A glutamate on a helix of the DUF982 domain-containing protein from Mesorhizobium lies among the heavy-chain loops of the antibody Fv examined here, next to a patch of nonpolar side chains.

Target sequence: MFDENERLAIQEAHWLIDGFGVEAPLYAAMRAEKAIEQKDFARCARWKRILEILDESPAAKSAGSKY

Starting Fv: VH: EVQLVQSGAEVKKPGESLKISCKGSGYTFTDSYIGWVRQMPGKGLEWMGMIFPYFSLSFYSEKFKVQVTISADKSISTAYLQWSSLKASDTAMYYCARREFGTSGAFDYWGQGTLVTVSS VL: DIVMTQTPLSLSVTPGQPASISCRSSQSLLYPDGYGMLHWYLQKPGQSPQLLIYEVSNRASGVPDRFSGSGSGTDFTLKISRVEAEDVGVYYCMQSPAAPTTFGQGTKVEIK

Predicted structure:
């Protein structure tokens, strides 16, 4: 069984790194905060996973901890 | 009114474990971050890390990442800072502080501090 | 890590005179959508730090208008137009939300 939600989160994390570089975790945090305020629970779960992936990323670690 | 109330002062010996707490009230605990800040005797402020309570995700300064564990219990609006084995160099004042969501990024409310003394 | 450097580290001021504290960051603090700003805190003797200025130039609630903040990029300043006895303590600049959040070394302000 493949976890499609995991694949989408990884893919979106890569897109954020491509678009924002070392600032990707900062941007992801802003989006997560907005989803929480809007009570968009589906987006909250996705952004939580994206934040986890970005925190483990070598690119984020080489630029220092993000948020 | 927003308040952060920290657990009381601790006197410990090297090698002992410790868990100190920070209870938030007067706001929705999961709509913010709680950061932990160390102040060694006679020294400045150092950010240790923070927790995103909504997700139970903790983020650390690299300096502190393997030294402490940051956690929260959302059901009682409380954040924790925890050591498995204290050292004399851990003697310091520890503050918790709230950071609201949004673009500010500032710590707008601070706990009263918890003095941790680690000595033989 | 973004290093925040404050100058001076200590400042002795005659009451009623102005004071100025500089804070410089090792990297630009211009983040997308205005996120990740520079803030100032005052820690009075024996007290917890308290927010003084947020987002470079906005005074926190209850902060007198003799305090003002300015700057951009890597270069930031806190000014006190007329120092009073109650203004003594240690002033810290802080950058956020870039992780790790970092503080300047502090500037101790005393009355001569």
């Amino acid at each position: 069984m493949f976890d499609e939600n995991e694949r989408l989160a990884i893919q979106e994390a890569h897109w954020l790194i491509d678009g924002f570089g070392v600032e990707a975790p900062l941007y992801a945090a802003m989006r997560a905060e907005k989803a929480i305020e809007q009570k968009d629970f589906a987006r909250c779960a996705r952004w939580k996973r994206i934040l986890e992936i970005l925190d483990e990323s070598p690119a984020a670690k080489s630029a220092g901890s993000k948020y | 009114e927003v308040q952060l109330v920290q657990s009381g002062a601790e006197v410990k010996k090297p090698g002992e474990s410790l868990k100190i707490s920070c209870k938030g009230s007067g706001y929705t605990f999961t709509d913010s971050y709680i950061g932990w800040v160390r102040q060694m005797p006679g020294k400045g402020l150092e950010w240790m890390g923070m927790i995103f309570p909504y997700f139970s995700l903790s983020f650390y300064s690299e300096k502190f990442k393997v030294q402490v564990t940051i956690s929260a219990d959302k059901s009682i609006s409380t954040a924790y800072l925890q050591w498995s084995s204290l050292k004399a160099s851990d003697t310091a004042m520890y503050y918790c502080a709230r950071r609201e969501f949004g673009t500010s990024g500032a710590f707008d409310y601070w706990g009263q501090g918890t003095l941790v003394t680690v000595s033989s | 890590d973004i290093v925040m450097t404050q100058t001076p580290l200590s400042l002795s001021v005659t009451p009623g005179q102005p004071a100025s504290i500089s804070c410089r960051s090792s990297q630009s603090l211009l983040y997308p959508d205005g996120y990740g700003m520079l803030h100032w805190y005052l820690q009075k003797p024996g007290q917890s730090p308290q927010l003084l200025i947020y987002e470079v130039s906005n005074r926190a609630s209850g902060v007198p208008d003799r305090f003002s903040g300015s700057g951009s990029g890597t270069d930031f300043t806190l000014k006190i137009s007329r120092v009073e006895a109650e203004d003594v303590g240690v002033y810290y600049c802080m950058q956020s939300p870039a992780a790790p959040t970092t503080f300047g070394q502090g500037t101790k302000v005393e009355i001569k």

Every structure and every effect on binding described here is computed, and none is measured. Numbering runs sequentially along each chain and follows no antibody scheme. Binder residues are labelled heavy or light, and unlabelled residues, such as that glutamate, E33, belong to the target. The starting Fv serves as the first lead.

Step 1 combines heavy F101→R with light P100→S. The phenylalanine, in CDR-H3, rests against E33, I36 and E37, while the CDR-L3 proline has no stable target contact. Carrying both mutations, the Fv is predicted to bind far more weakly than the current lead. No reliable pose emerges. Arginine may suit the glutamates in charge yet cover I36 poorly, although the proline change could also contribute.

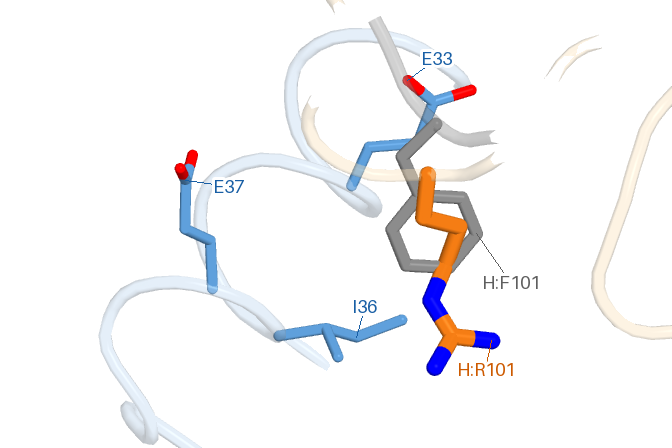
Heavy F101→R beside E33, I36 and E37, with the old side chain gray, the new one orange and target residues blue. These views use one predicted model apiece and draw its polar contacts as dashes; a bond that most other predictions lack is treated as absent in the text.

Step 2 pairs heavy F101→N, at the same ring, with light P97→L, at a CDR-L3 proline that touches L26. If these mutations are made, predicted binding is much poorer. The Fv cannot be placed with confidence. Asparagine is plausibly too small and polar to replace the ring, but its effect is not separated from that of the leucine.

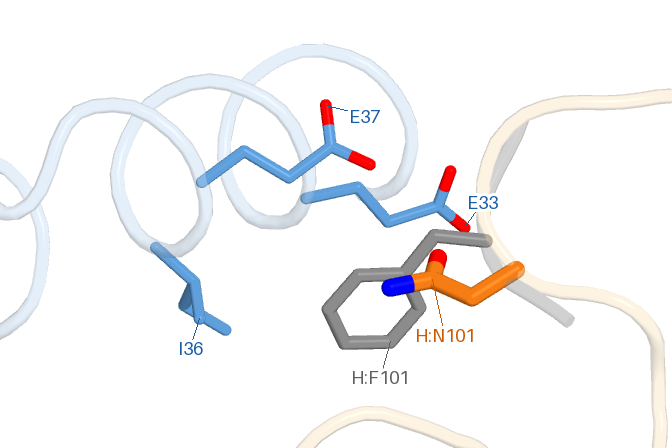
Heavy F101→N, overlaid on the earlier pose, with E33, I36 and E37.

Step 3 alters CDR-L1 with light Y31→W and light P32→F, where the original residues contact L26 and E23, respectively. If the pair is introduced, binding is expected to weaken sharply. The bound arrangement becomes uncertain. The larger rings may crowd the helix, or the loop may need its proline to hold its shape.

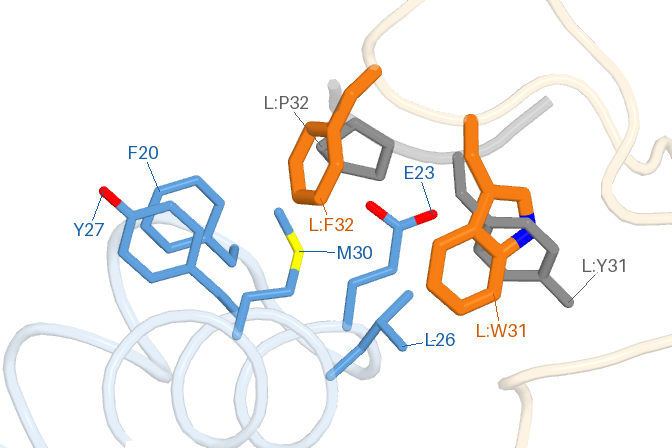
Light Y31→W and light P32→F, overlaid on the earlier pose, near E23, L26, Y27 and M30.

Step 4 makes heavy F59→W and heavy G102→S. The CDR-H2 phenylalanine lies against D55 and Y67, and the CDR-H3 glycine hydrogen-bonds to E33 through its backbone. The prediction for this pair: a far poorer binder than the current lead. There is no dependable pose to inspect, so a poor fit of the bulkier tryptophan is only one possibility.

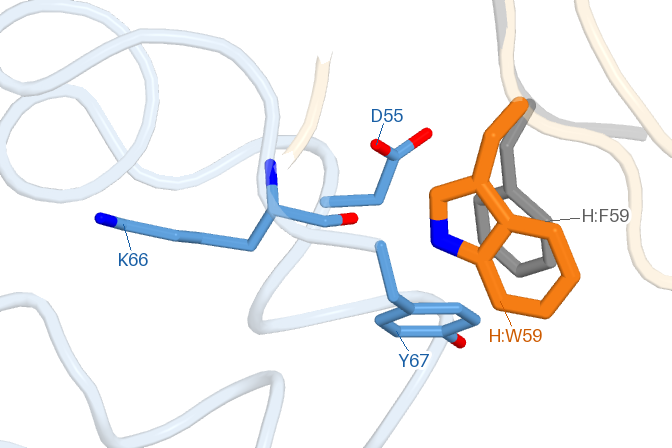
Heavy F59→W, overlaid on the earlier pose, with D55, K66 and Y67.

Step 5 introduces heavy T103→S in CDR-H3 and light M37→R in CDR-L1, neither of which starts in steady contact with the target. Under these mutations, modelled binding is better, and both are carried forward. The new residues make no steady contact either, and light D33 and light Y35 lose their packing against M30. The contacts do not explain the gain.

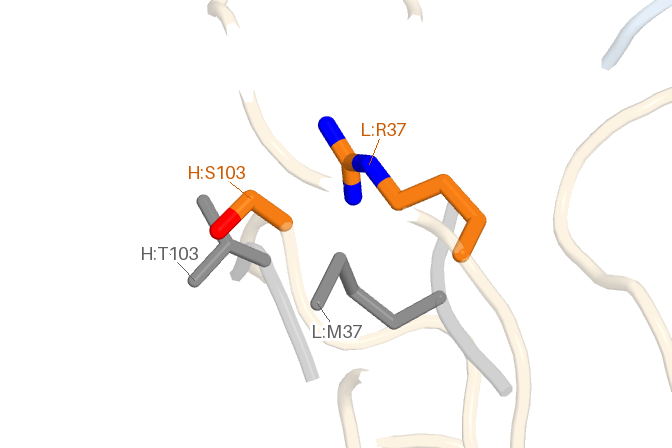
Light M37→R and heavy T103→S, with no target residue near enough to be drawn.

Step 6 joins heavy P53→L, at a CDR-H2 position without a stable contact, to light P97→S, at the proline touching L26. Predicted binding under the pair is greatly improved, and this variant becomes the current lead. Light S97 hydrogen-bonds to E23, while heavy L53 gains no contact. Packing is lost between heavy Y54 and C44, heavy F101 and E37, and light A99 and Y67. A hydroxyl facing a carboxylate may account for the gain, though removing either proline could also let a loop settle differently.

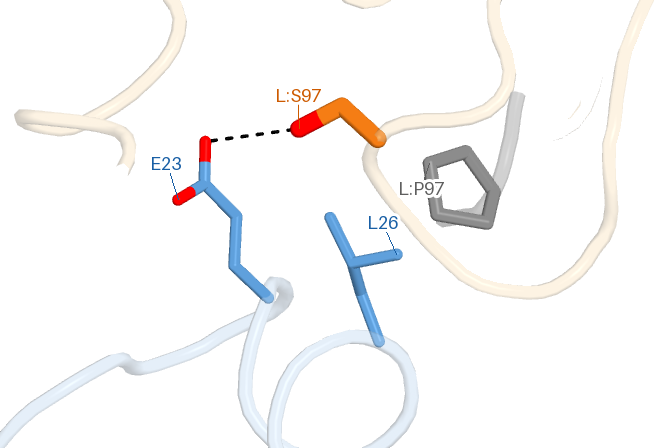
Light P97→S with E23 and L26, the earlier binder overlaid on the new pose.

Step 7 is heavy R99→Y alone, replacing a CDR-H3 arginine that forms a salt bridge with E33. Carrying the tyrosine, the Fv is predicted to be a much weaker binder than the current lead. No trustworthy pose is found. The likely cause is the loss of a positive charge beside E33, perhaps compounded by a rigid ring in place of a flexible chain.

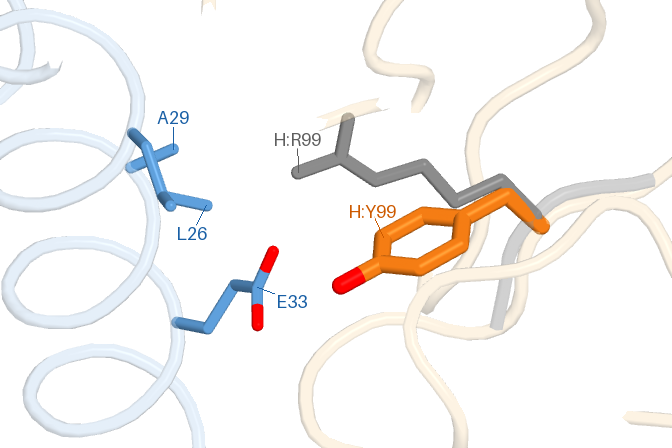
Heavy R99→Y, overlaid on the earlier pose, with L26, A29 and E33.

Step 8 changes CDR-H2 through heavy F52→Y and heavy Y54→R. The phenylalanine covers A32, I36 and L51, and the tyrosine touches I36. If both are made, computed binding is far poorer. The complex is left poorly defined. Each mutation brings more polarity to a hydrophobic patch, which probably disfavors burial, but their shares are unknown.

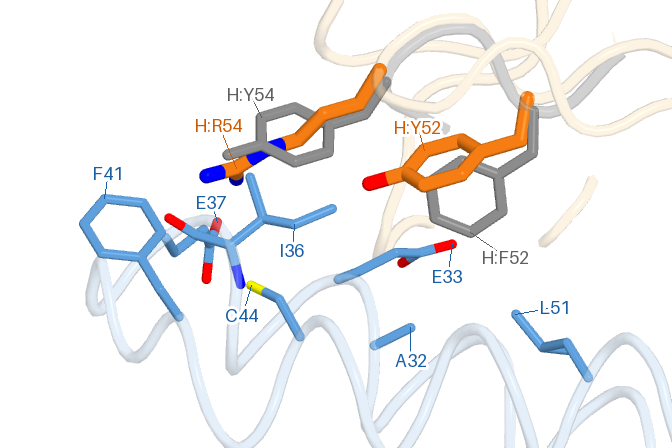
Heavy F52→Y and heavy Y54→R, overlaid on the earlier pose, near A32, I36, F41 and L51.

Step 9 combines heavy Y33→H with light R37→V. The CDR-H1 tyrosine packs against E33 and hydrogen-bonds to it, and in the current lead the arginine reaches L26. If these are introduced, binding is expected to fall steeply. The Fv has no well-defined placement. Histidine may be too short to keep the bond to E33, and valine too short to reach L26.

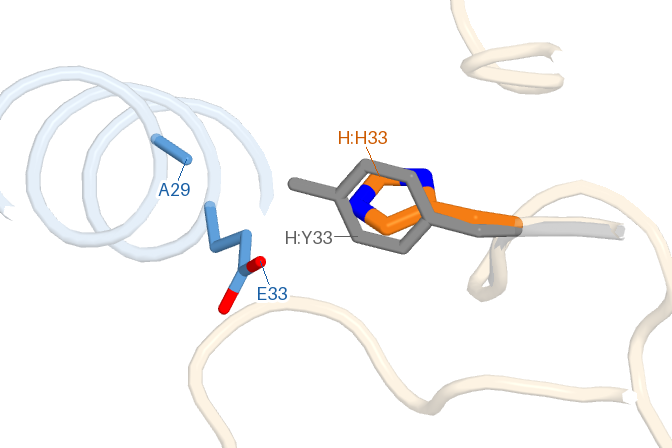
Heavy Y33→H, overlaid on the earlier pose, with A29 and E33.

Step 10 makes heavy L57→Q, at a CDR-H2 leucine lying against E52, and light R37→Q, at the arginine on L26. With both glutamines, the prediction is a poorer binder than the current lead. The pose shifts: heavy Q57 contacts L51 and hydrogen-bonds to its backbone, while light Q37 has no steady partner. Heavy F52 gains A29 and light A99 gains L26, but heavy F59 leaves D55. The new contacts apparently do not repay those lost.

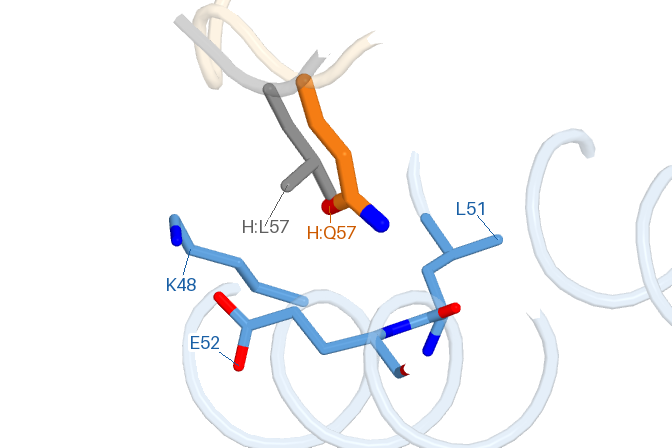
Heavy L57→Q with K48, L51 and E52.

Step 11 is heavy G102→H, at the glycine whose backbone bonds to E33. Under this mutation, predicted binding is better, and the histidine joins the current lead. The backbone bond persists, and the new residue packs against E33 and E37 and hydrogen-bonds to E37. The imidazole probably helps by offering both a flat surface and a hydrogen-bond donor to this acidic stretch of helix.

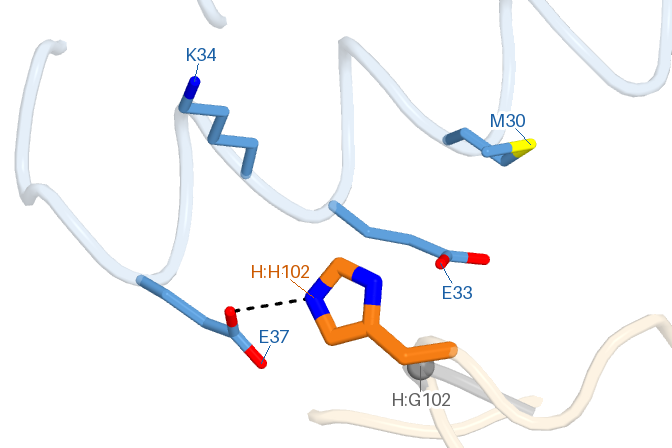
Heavy G102→H with M30, E33, K34 and E37.

Step 12 makes heavy F101→V, where the ring now touches E33 and I36. Modelled binding under this mutation is severely impaired. Valine keeps E33 but loses I36, and heavy H102 no longer hydrogen-bonds to E37, although light A99 picks up P25. The ring seems to be needed both to reach I36 and to position the neighboring histidine.

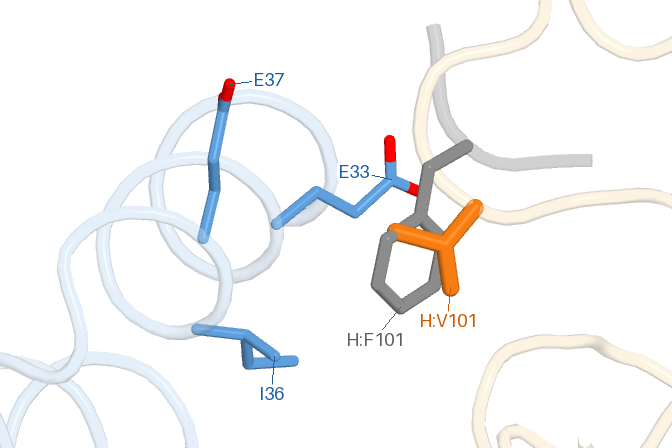
Heavy F101→V with E33, I36 and E37.

Step 13 pairs heavy L57→I, at the leucine on E52, with light S96→Y, at a CDR-L3 serine that only grazes L26. Carrying these, the Fv is expected to bind much more weakly than the current lead. Isoleucine retains E52 and the tyrosine settles against L26, so the contacts leave the loss unexplained.

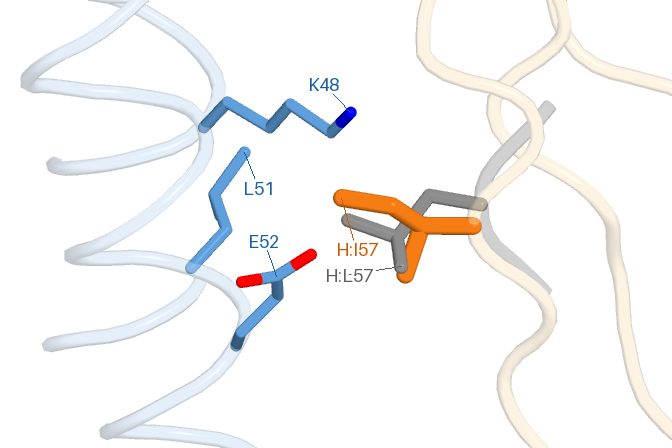
Heavy L57→I with K48, L51 and E52.

Step 14 is heavy F101→I, again replacing the ring over E33 and I36. If it is made, binding is predicted to be far poorer. The pose shifts and light D33 regains M30, but isoleucine touches only E33, and the bond from heavy H102 to E37 disappears. The parallel with valine suggests that hydrophobicity is insufficient without the reach and flat shape of phenylalanine.

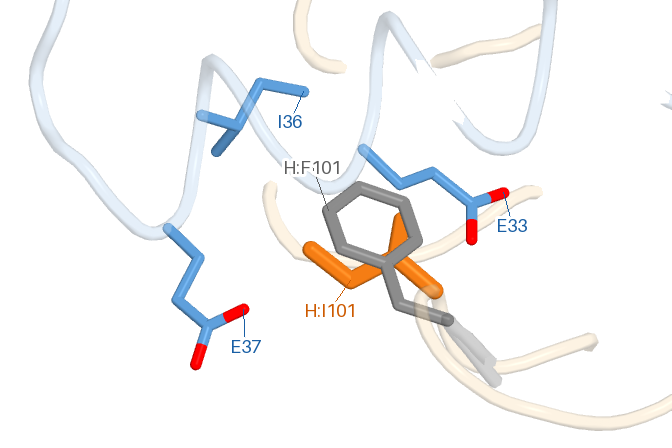
Heavy F101→I with E33, I36 and E37.

Step 15 combines heavy F52→M and heavy F55→D in CDR-H2. Both rings contact A32, I36 and L51, and heavy F55 extends to C44 and K48. If the pair is introduced, computed binding weakens greatly. No reliable complex is obtained. Burying a carboxylate on this largely nonpolar surface is probably costly despite the nearby K48, and the flexible methionine may add to the loss.

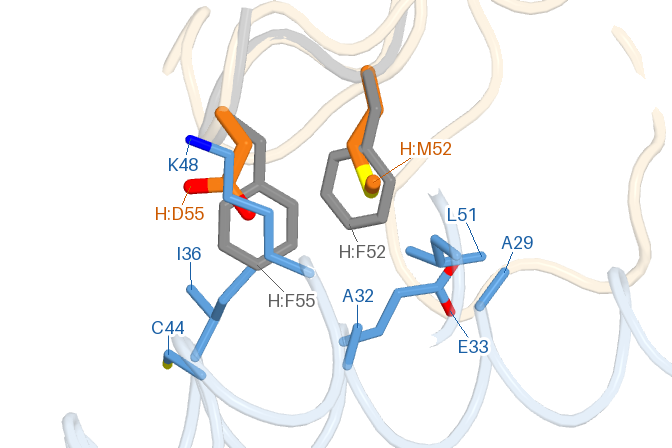
Heavy F52→M and heavy F55→D, overlaid on the earlier pose, near A32, I36, C44, K48 and L51.

Step 16 makes heavy Y54→D, at the tyrosine on I36, and light P32→L, at a proline that now just brushes Y27. The expectation for this pair: a much poorer binder than the current lead. The pose is unresolved. Aspartate would remove cover from I36 and add negative charge near an acidic helix, though a change in the light-chain loop cannot be excluded.

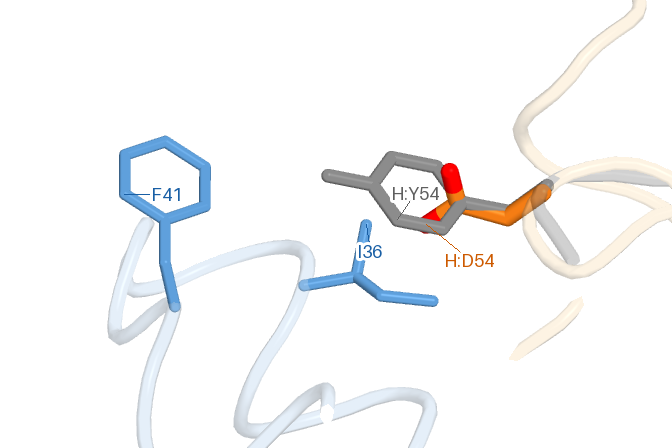
Heavy Y54→D, overlaid on the earlier pose, with I36 and F41.

Step 17 joins heavy Y33→H to heavy F59→H, replacing the tyrosine bonded to E33 and the phenylalanine resting on D55. Under these mutations, predicted binding is far worse. The Fv finds no dependable position. Both variants containing heavy H33 fare badly, which is consistent with a need for tyrosine, but each carries a second mutation.

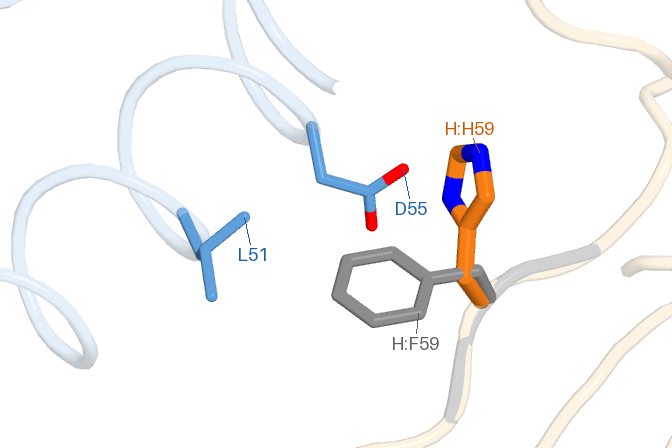
Heavy F59→H, overlaid on the earlier pose, with L51 and D55.

Step 18 alters the same partners of E33 and D55, with heavy Y33→F removing a hydroxyl and heavy F59→Y adding one. Computed binding under this exchange is strongly impaired. The pose is again uncertain. Loss of the hydrogen bond to E33 is a plausible cause, although the added hydroxyl may also fit poorly.

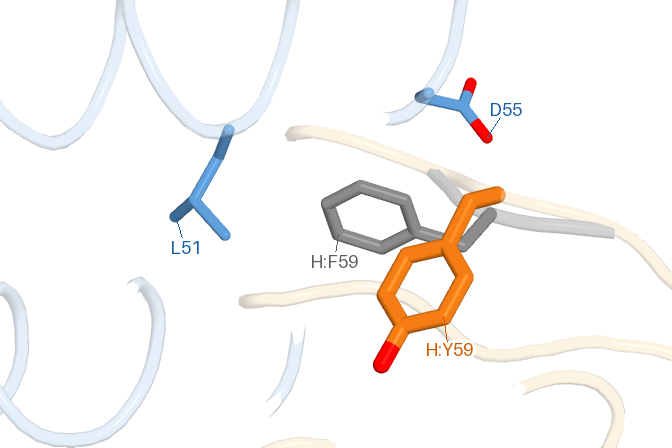
Heavy F59→Y, overlaid on the earlier pose, with L51 and D55.

The best design overall is the lead from step 11, which is predicted to bind far better than the starting Fv and has a confidently modelled interface. It carries heavy P53→L, heavy G102→H, heavy T103→S, light M37→R and light P97→S.

Final Fv: VH: EVQLVQSGAEVKKPGESLKISCKGSGYTFTDSYIGWVRQMPGKGLEWMGMIFLYFSLSFYSEKFKVQVTISADKSISTAYLQWSSLKASDTAMYYCARREFHSSGAFDYWGQGTLVTVSS VL: DIVMTQTPLSLSVTPGQPASISCRSSQSLLYPDGYGRLHWYLQKPGQSPQLLIYEVSNRASGVPDRFSGSGSGTDFTLKISRVEAEDVGVYYCMQSSAAPTTFGQGTKVEIK

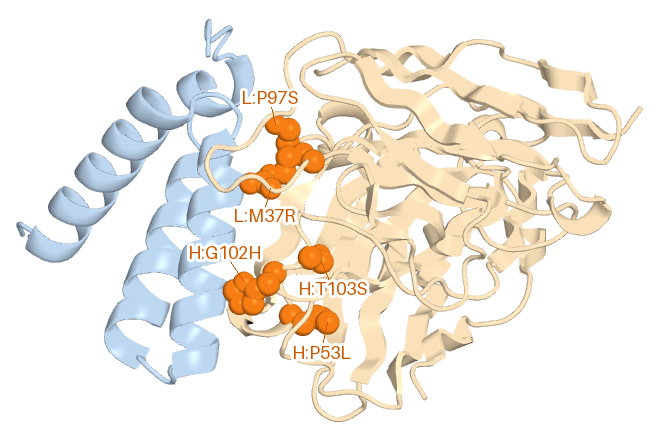
The whole final complex, with the target pale blue, the binder pale orange and side chains that differ from the start as orange spheres.

The predictions favor a binder that covers the nonpolar patch around A32, I36 and L51 with aromatic rings, here heavy F52, heavy Y54, heavy F55 and heavy F101. The evidence is clearest for heavy F101, where neither valine nor isoleucine substitutes. Heavy L57 and heavy F59 extend the packing to E52 and D55.

At the target's glutamates, the predictions favor hydrogen-bond donors: heavy Y33 for E33, heavy H102 for E37 and light S97 for E23. Arginine is strongly preferred to tyrosine at heavy position 99, even though its salt bridge to E33 is not among the final contacts. The long side chain of light R37 rests on L26, but like light S97 it arrives with a partner mutation and cannot take sole credit.

The changes to avoid, on these predictions, are charged or more polar groups on the nonpolar patch, smaller side chains at heavy F101, and removal of the donors around E33. Larger residues at light positions 31, 32 and 96 also look unfavorable, although that caution, like the one on polarity, rests on paired mutations.